Interviewer: A lone glutamine sits among arginines and nonpolar residues at the site we're discussing, on sarcosine oxidase subunit gamma from Alphaproteobacteria.

The target sequence is: MDAPASAGDWRYTAQGGRSEATFWGQGERPMMRLRCPADRRGVILSLPESGLPRPLVTIRTETTTRTLAMQPAGGEMILALGTEDALLDAMALSKGRFAVETQGLPPLIVPSWAEISRVIEDCR

The starting design, a 64-residue minibinder, is: QSRKSREEILDFAKENPESFALAIALFLYPFEENGGGSPEEMREELLEFLSSYIENFEKEEAAQ

The two are predicted to dock like this:
Amino acid sequence: MDAPASAGDWRYTAQGGRSEATFWGQGERPMMRLRCPADRRGVILSLPESGLPRPLVTIRTETTTRTLAMQPAGGEMILALGTEDALLDAMALSKGRFAVETQGLPPLIVPSWAEISRVIEDCR
Amino acid sequence: QSRKSREEILDFAKENPESFALAIALFLYPFEENGGGSPEEMREELLEFLSSYIENFEKEEAAQ
């Protein structure tokens, strides 16, 4: 995990019992979101459309690597993780950064900032 | 692209309750932003969504 982090910032918002952390890239482009819905059924991870109907995403943290299938939703690709899923902790606690490698998109290296932990805690 | 039967979906939910709950959350997510459709429209969309989700689940397990 030696690649430099992608340019951008995590921003946290919360309203109506819902919360979200969004990684905003250059040009105010949302590059990744973690959301806790109001009913707290799971953490929703969103990525931009890749041009493929059901791309695989590989998330590489310092401690674990997971490959997951995504589905299209409203101009984004989405997946859900259980609120106690260890991948959430691995992303939040990864030393400095983790990688998000999606079929059809450039690789994304994001910092493990507190906004990620905040959304996860909101859903637990 | 075969649609799963209702019994297959119920068997999945019984065997995989956490995964089933996640499928529901994922299905409902776009409707939270745009409002829901009619119950009849939602039923058919849900059945197609669950069929696709279960196929992805099986694909991920086979790849382990």

What kind of evidence do we have?

Designer: The structures and binding outcomes are all computational estimates, and none has been measured. Each variant is compared with the best design so far, which I call the reference.

Interviewer: What's the binding outcome of E55L with E60K?

Designer: A predicted reduction. Both swaps remove negative charges from binder helix 3, putting in a nonpolar leucine and a positive lysine. Neither the start nor this variant can be placed reliably on the target, so contacts can't explain the drop.

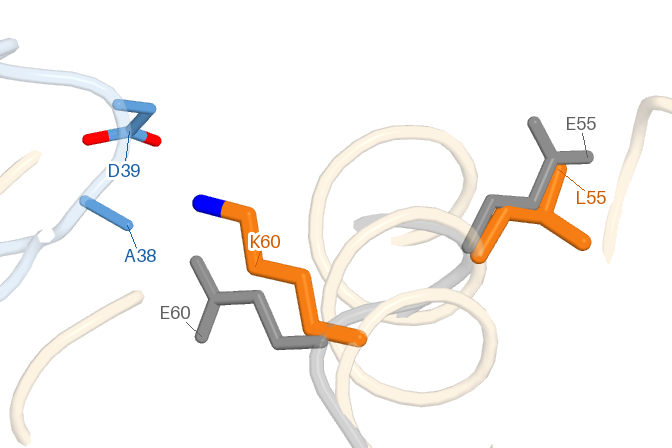
E55L and E60K near target A38 and D39, with the designs overlaid, old side chains gray, new ones orange and target residues blue. Throughout, dashed lines are the polar contacts of just the one model drawn; the description keeps to bonds found in a majority of the models.

Interviewer: Is L28Q with Y53K something I'd regret ordering, binding-wise?

Designer: Probably; predicted binding gets worse. A leucine on helix 2 and a tyrosine on helix 3 become flexible polar residues. That may leave less surface suited to burial, but the binding position remains uncertain.

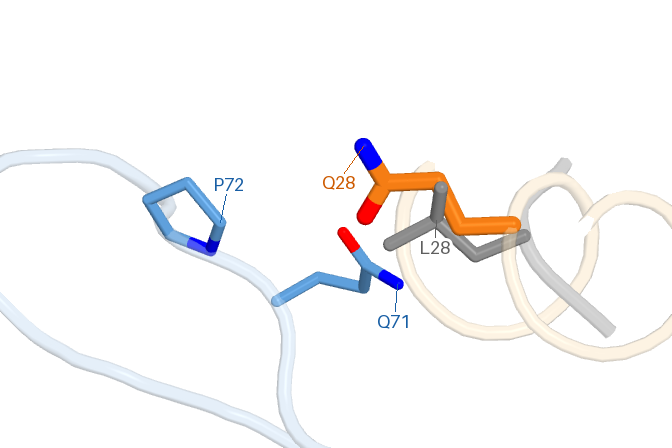
L28Q near target Q71 and P72, with the designs overlaid.

Interviewer: Does A25Q with E55Y help or hurt binding?

Designer: It hurts, in the prediction. Helix 2 gains an amide and helix 3 an aromatic ring, yet no trustworthy arrangement emerges to show why.

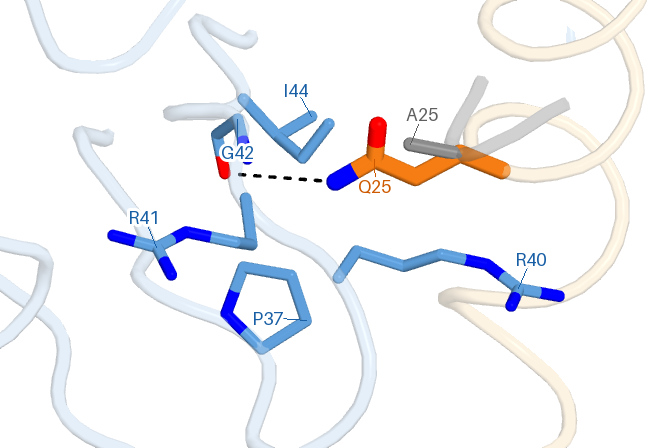
A25Q near target P37, R40, R41, G42 and I44.

Interviewer: Up, down, or flat: binding after E32F and S52Y?

Designer: Down, as computed. Aromatic rings often anchor interfaces, but adding these to helices 2 and 3 still gives no dependable contacts to interpret.

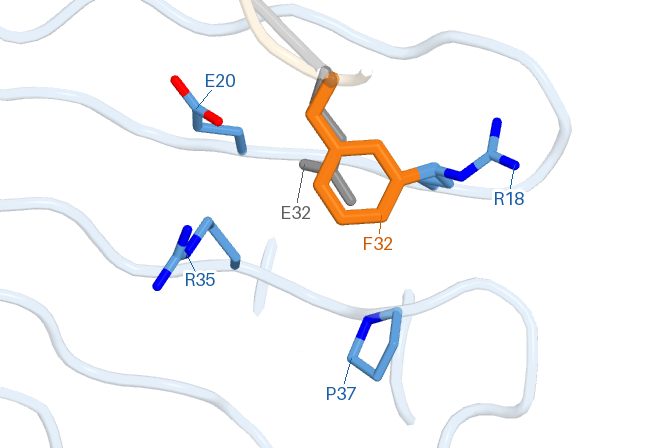
E32F near target R18, E20, R35 and P37, with the designs overlaid.

Interviewer: Is binding preserved in the variant with I24Q and N56Y?

Designer: No, it's predicted to fall. Helix 2 loses a nonpolar side chain, and helix 3 trades a small amide for a ring. With the docking still unresolved, the cause is unclear, and the start remains the reference.

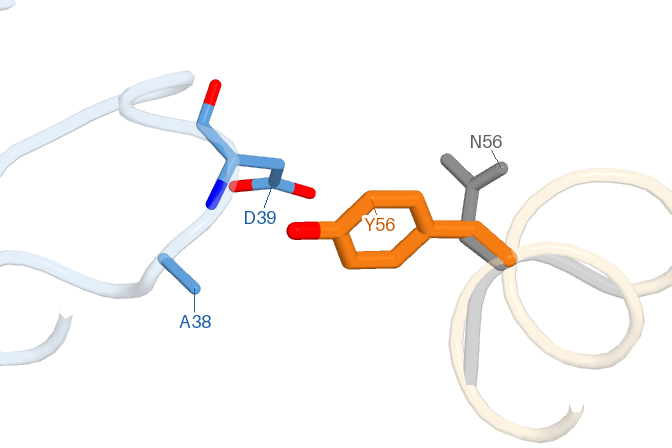
N56Y near target A38 and D39, with the designs overlaid.

Interviewer: Rank A25I with K59Y against the reference: which binds more strongly?

Designer: The variant appears stronger in the prediction, and it now has a defined place on the target. On helix 2, I25 rests against target R41. On helix 3, Y59 lies against target R54 and L56.

Arginine has a hydrocarbon stem and a flat charged tip, so tyrosine plausibly fits beside it where lysine would be repelled. I can't divide the credit between the swaps, and both carry forward into the new reference.

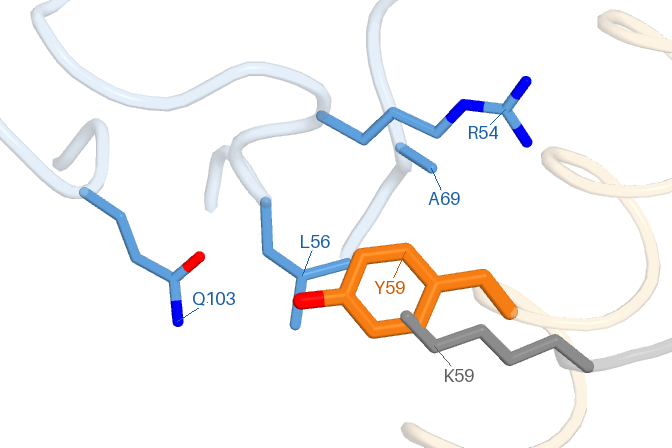
K59Y near target R54, L56, A69 and Q103.

Interviewer: What do E55R and E60L do to binding?

Designer: They bring a large predicted reduction. In the reference, helix 3 uses E55 for a salt bridge to target R54, while E60 touches target L68. The variant no longer docks convincingly. Turning an attractive charge pair into two positive arginines is a likely cause, though the leucine may contribute.

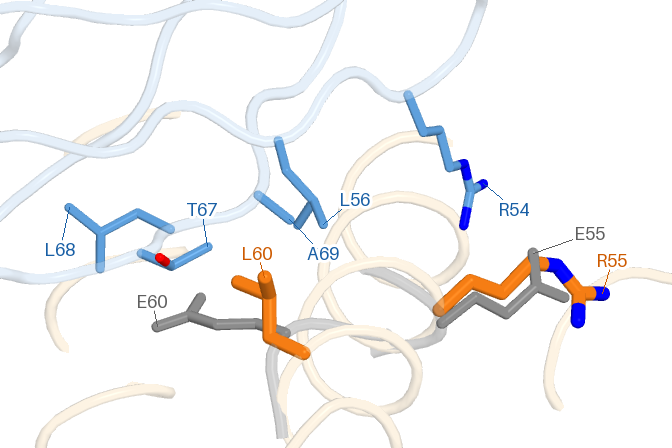
E55R and E60L near target R54, L56, T67, L68 and A69, with the designs overlaid.

Interviewer: Would I regret ordering N56W with Y59L?

Designer: Probably; computed binding gets much worse. These helix 3 positions meet the target in the reference, N56 at target A69 and Y59 at target R54 and L56, but the variant has no reliable placement. Tryptophan may be too bulky, or leucine a poor substitute for a flat ring.

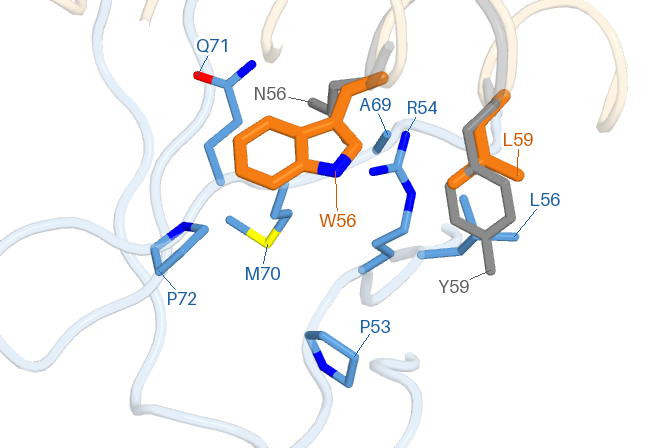
N56W and Y59L near target R54, L56, A69, M70 and Q71.

Interviewer: Does P30L with E60A help or hurt?

Designer: It helps greatly, according to the prediction. On helix 2, P30 has no consistent partner, whereas L30 nestles against target A73 and I78. On helix 3, A60 sits against target A69, where E60 meets target L68.

The surrounding fit shifts too. Binder L26 gains target Q71, binder Y29 gains target I78, and binder E33 forms a salt bridge with target R18. Binder L22, Y29 and N56 give up packing against target G82, R35 and A69, respectively.

Removing proline may regularize the helix, and both new side chains suit nonpolar neighbors. Their effects aren't separated, and both join A25I and K59Y in the reference.

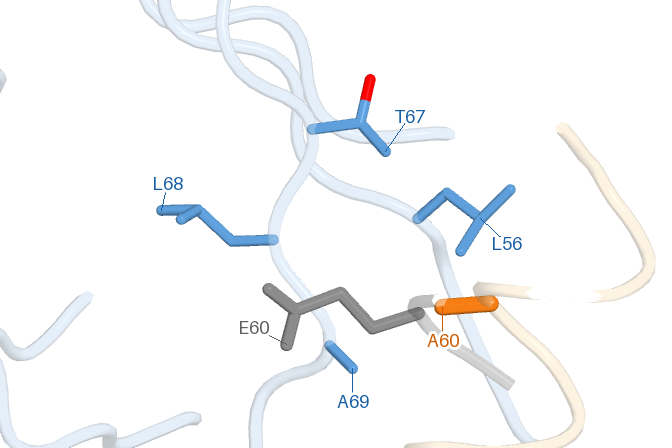
E60A near target L56, T67, L68 and A69.

Interviewer: Up, down, or flat after L22F and L26I?

Designer: Sharply down, as modelled. On helix 2, F22 keeps target A80 and L81 and adds G82, while I26 keeps target I78 and L79 but trades Q71 for A80. Further along, binder Y29 loses target I78 and binder L30 loses target A73, and the salt bridges to target R18 and R35 rearrange. The extra bulk or altered branching may nudge the helix out of its fit.

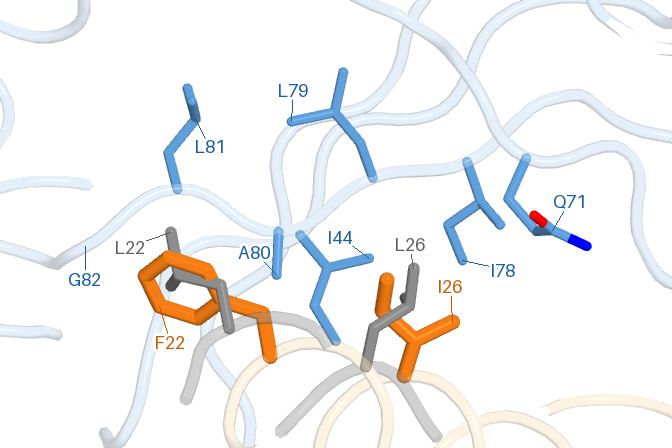
L22F and L26I near target Q71, I78, L79, A80, L81 and G82.

Interviewer: Is binding preserved with E18Q and L22N?

Designer: Yes, it's essentially preserved in the prediction. Position 18 on helix 2 makes no lasting contact either way. N22 keeps leucine's contacts with target A80 and L81 and adds a hydrogen bond to the backbone of target G82, which may compensate for its polarity. Binder I25 and L28 gain some packing, while L30 loses target I78. The reference stays as it is.

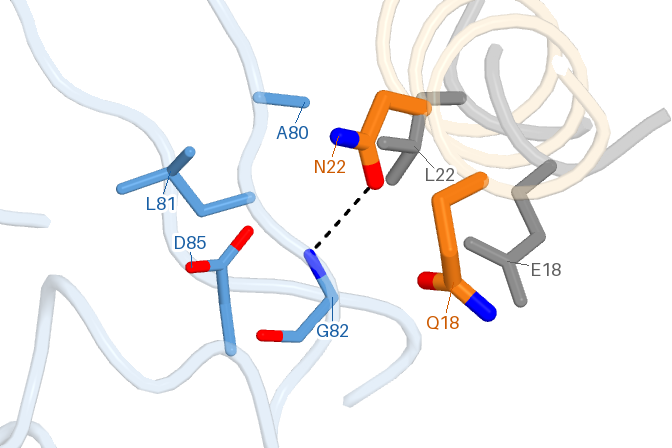
E18Q and L22N, shown with target A80, L81, G82 and D85.

Interviewer: Rank L22V with Y59E against the reference.

Designer: The reference is predicted to bind far more strongly. The shorter V22 reaches target A80 but no longer L81. E59 gains a salt bridge to target R54 but loses tyrosine's contact with target L56. The new charge pair apparently doesn't make up for lost packing on both helices.

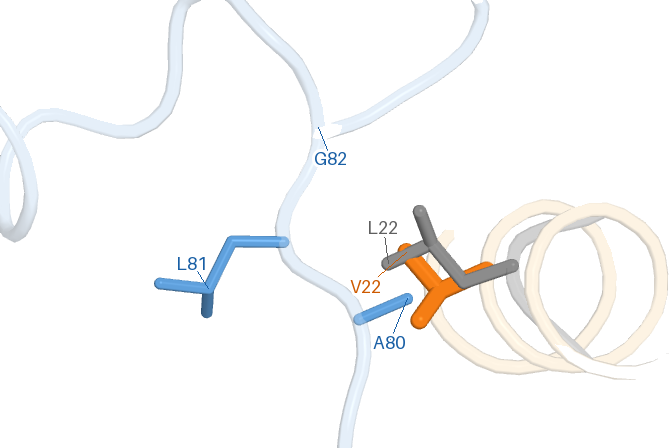
L22V near target A80, L81 and G82.

Interviewer: What's the outcome of I25D with Y53S?

Designer: A large reduction in expected binding. D25 still touches target R41, but forms no salt bridge despite its opposite charge. S53 hydrogen-bonds to target Q71 in place of the ring's packing. Binder L26 also loses that glutamine, and binder A60 loses target A69, although other contacts appear. Uncovering the glutamine or partly burying an unpaired acid could each be costly.

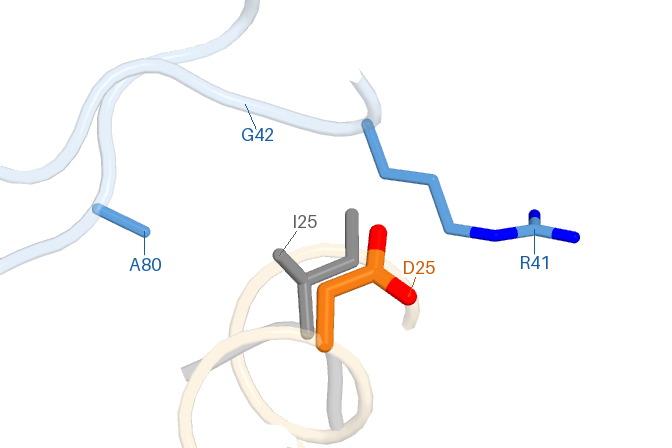
I25D near target R41, G42 and A80.

Interviewer: Is I25K with Y29Q an order I'd regret?

Designer: Probably; predicted binding gets far worse. In the reference, I25 leans on target R41, while Y29 hydrogen-bonds to target R35 and fits against target P37, I44 and I78. With both helix 2 swaps, the binder's placement becomes uncertain. Lysine may repel the arginine, and glutamine probably can't fill the ring's space.

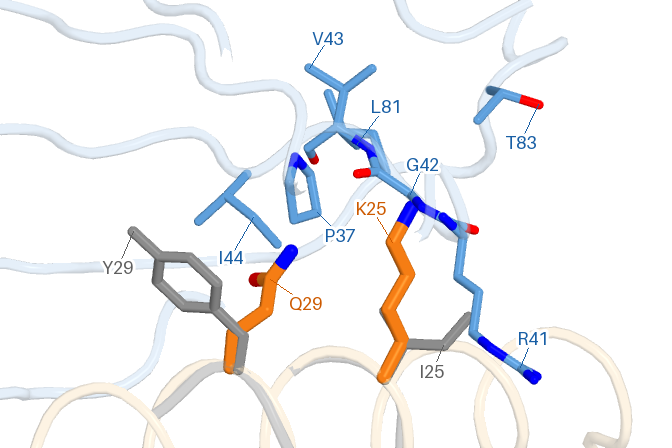
I25K and Y29Q near target P37, R41, G42 and I44, with the designs overlaid.

Interviewer: Does I25A with S52E help or hurt?

Designer: Neither; computed binding is essentially unchanged. Alanine still reaches target R41, which binder L28 now touches too, though binder Y29 loses target P37. On helix 3, S52 only grazes target Q71, whereas E52 forms a salt bridge with target R54. Either isoleucine is dispensable here or the new contacts offset its loss. Neither swap is kept.

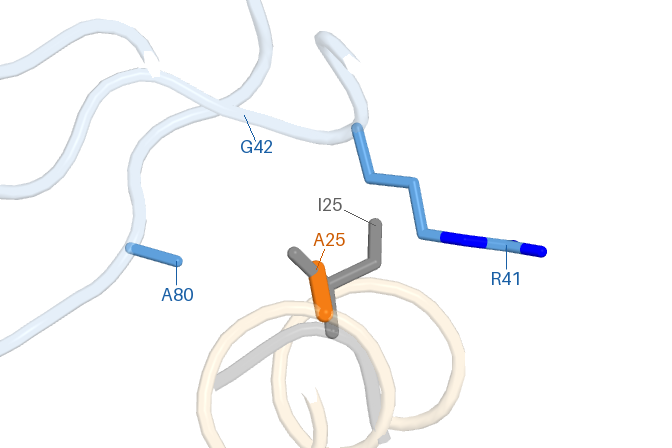
I25A near target R41, G42 and A80.

Interviewer: Up, down, or flat with Y53F and Y59E?

Designer: Down, by the prediction. F53 lies against target Q71 just as tyrosine does. E59 again pairs with target R54 and gives up target L56, which makes it the likelier cause, though the missing hydroxyl at 53 could matter. The drop is smaller than when Y59E comes with L22V, suggesting that valine is the more costly companion.

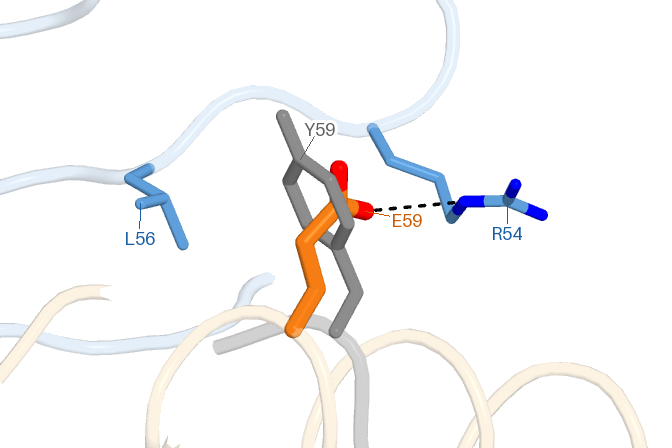
Y59E near target R54 and L56.

Interviewer: Is binding preserved with L30S and Y59A?

Designer: No, modelled binding is reduced. S30 only brushes target A73 and I78, and binder Y29 loses that isoleucine too. A59 loses target R54 and scarcely reaches target L56. Helix 3 picks up contacts along target T67 to A69, but these seem insufficient to replace the packing of two larger side chains.

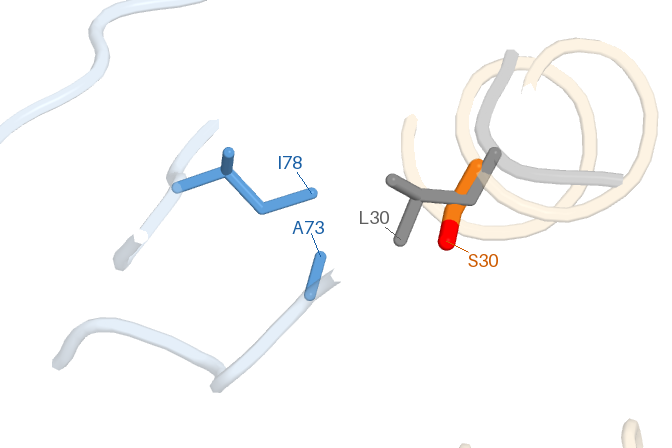
L30S near target A73 and I78.

Interviewer: Which binds more strongly, the variant with Y29V and L30M or the reference?

Designer: The reference, as predicted. M30 keeps leucine's partners, target A73 and I78. V29 retains only target I44, losing P37, I78 and the hydrogen bond to R35. Binder E33 also switches its salt bridge from target R18 to R35. The contacts point toward the lost tyrosine, but methionine isn't tested alone.

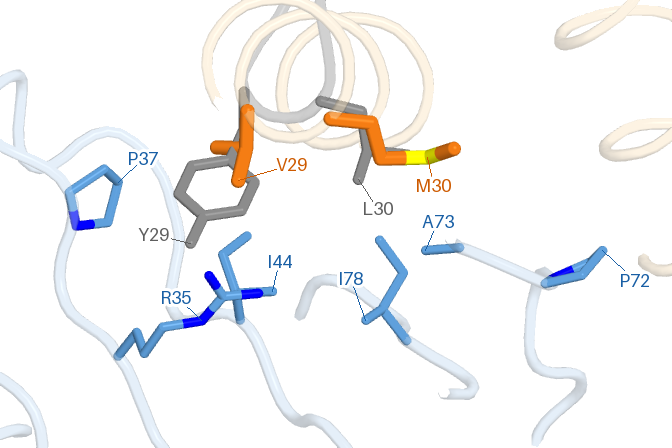
Y29V and L30M near target R35, P37, I44, A73 and I78.

Interviewer: Which design comes out best overall?

Designer: The one carrying A25I, P30L, K59Y and E60A. It is predicted to bind far better than the start, with a confidently modelled interface.

Its sequence is: QSRKSREEILDFAKENPESFALAIILFLYLFEENGGGSPEEMREELLEFLSSYIENFEYAEAAQ

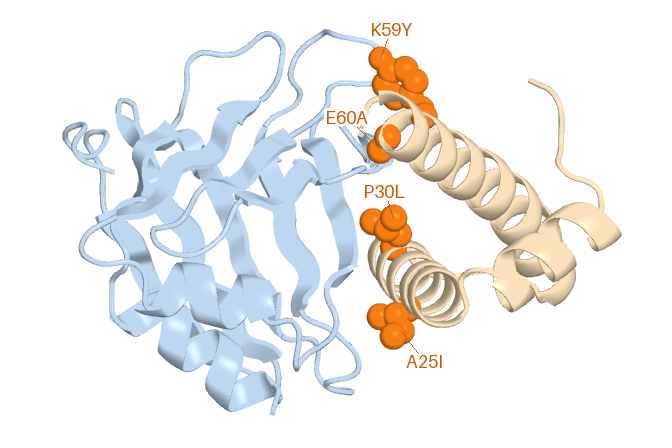
The whole final complex, with the target pale blue, the binder pale orange and side chains that differ from the start as orange spheres.

Interviewer: So what does this target want from a binder?

Designer: The predictions favor two helices that cover its nonpolar patches and surround its glutamine, Q71. On binder helix 2, L22, L26 and L30 follow the target strand from I78 to L81, and Y29 combines broad ring packing with a hydrogen bond to target R35. On helix 3, F49 and Y53 cover target Q71, N56 hydrogen-bonds to target Q71 and R54, Y59 spans target R54 and L56, and a small A60 fits target A69. Binder E33 and E55 supply acidic partners for target R18 and R54.

There seems to be room for asparagine at binder position 22 and for alanine as well as isoleucine at 25. The predictions disfavor variants with a charge at 25, arginine at 55, valine or phenylalanine at 22, serine at 30 or 53, or tryptophan at 56, and every variant that gives up the tyrosine at 29 or 59. Since all swaps come in pairs, these preferences are inferences, but they favor keeping well-fitted rings and leucines over trading that packing for an extra polar bond.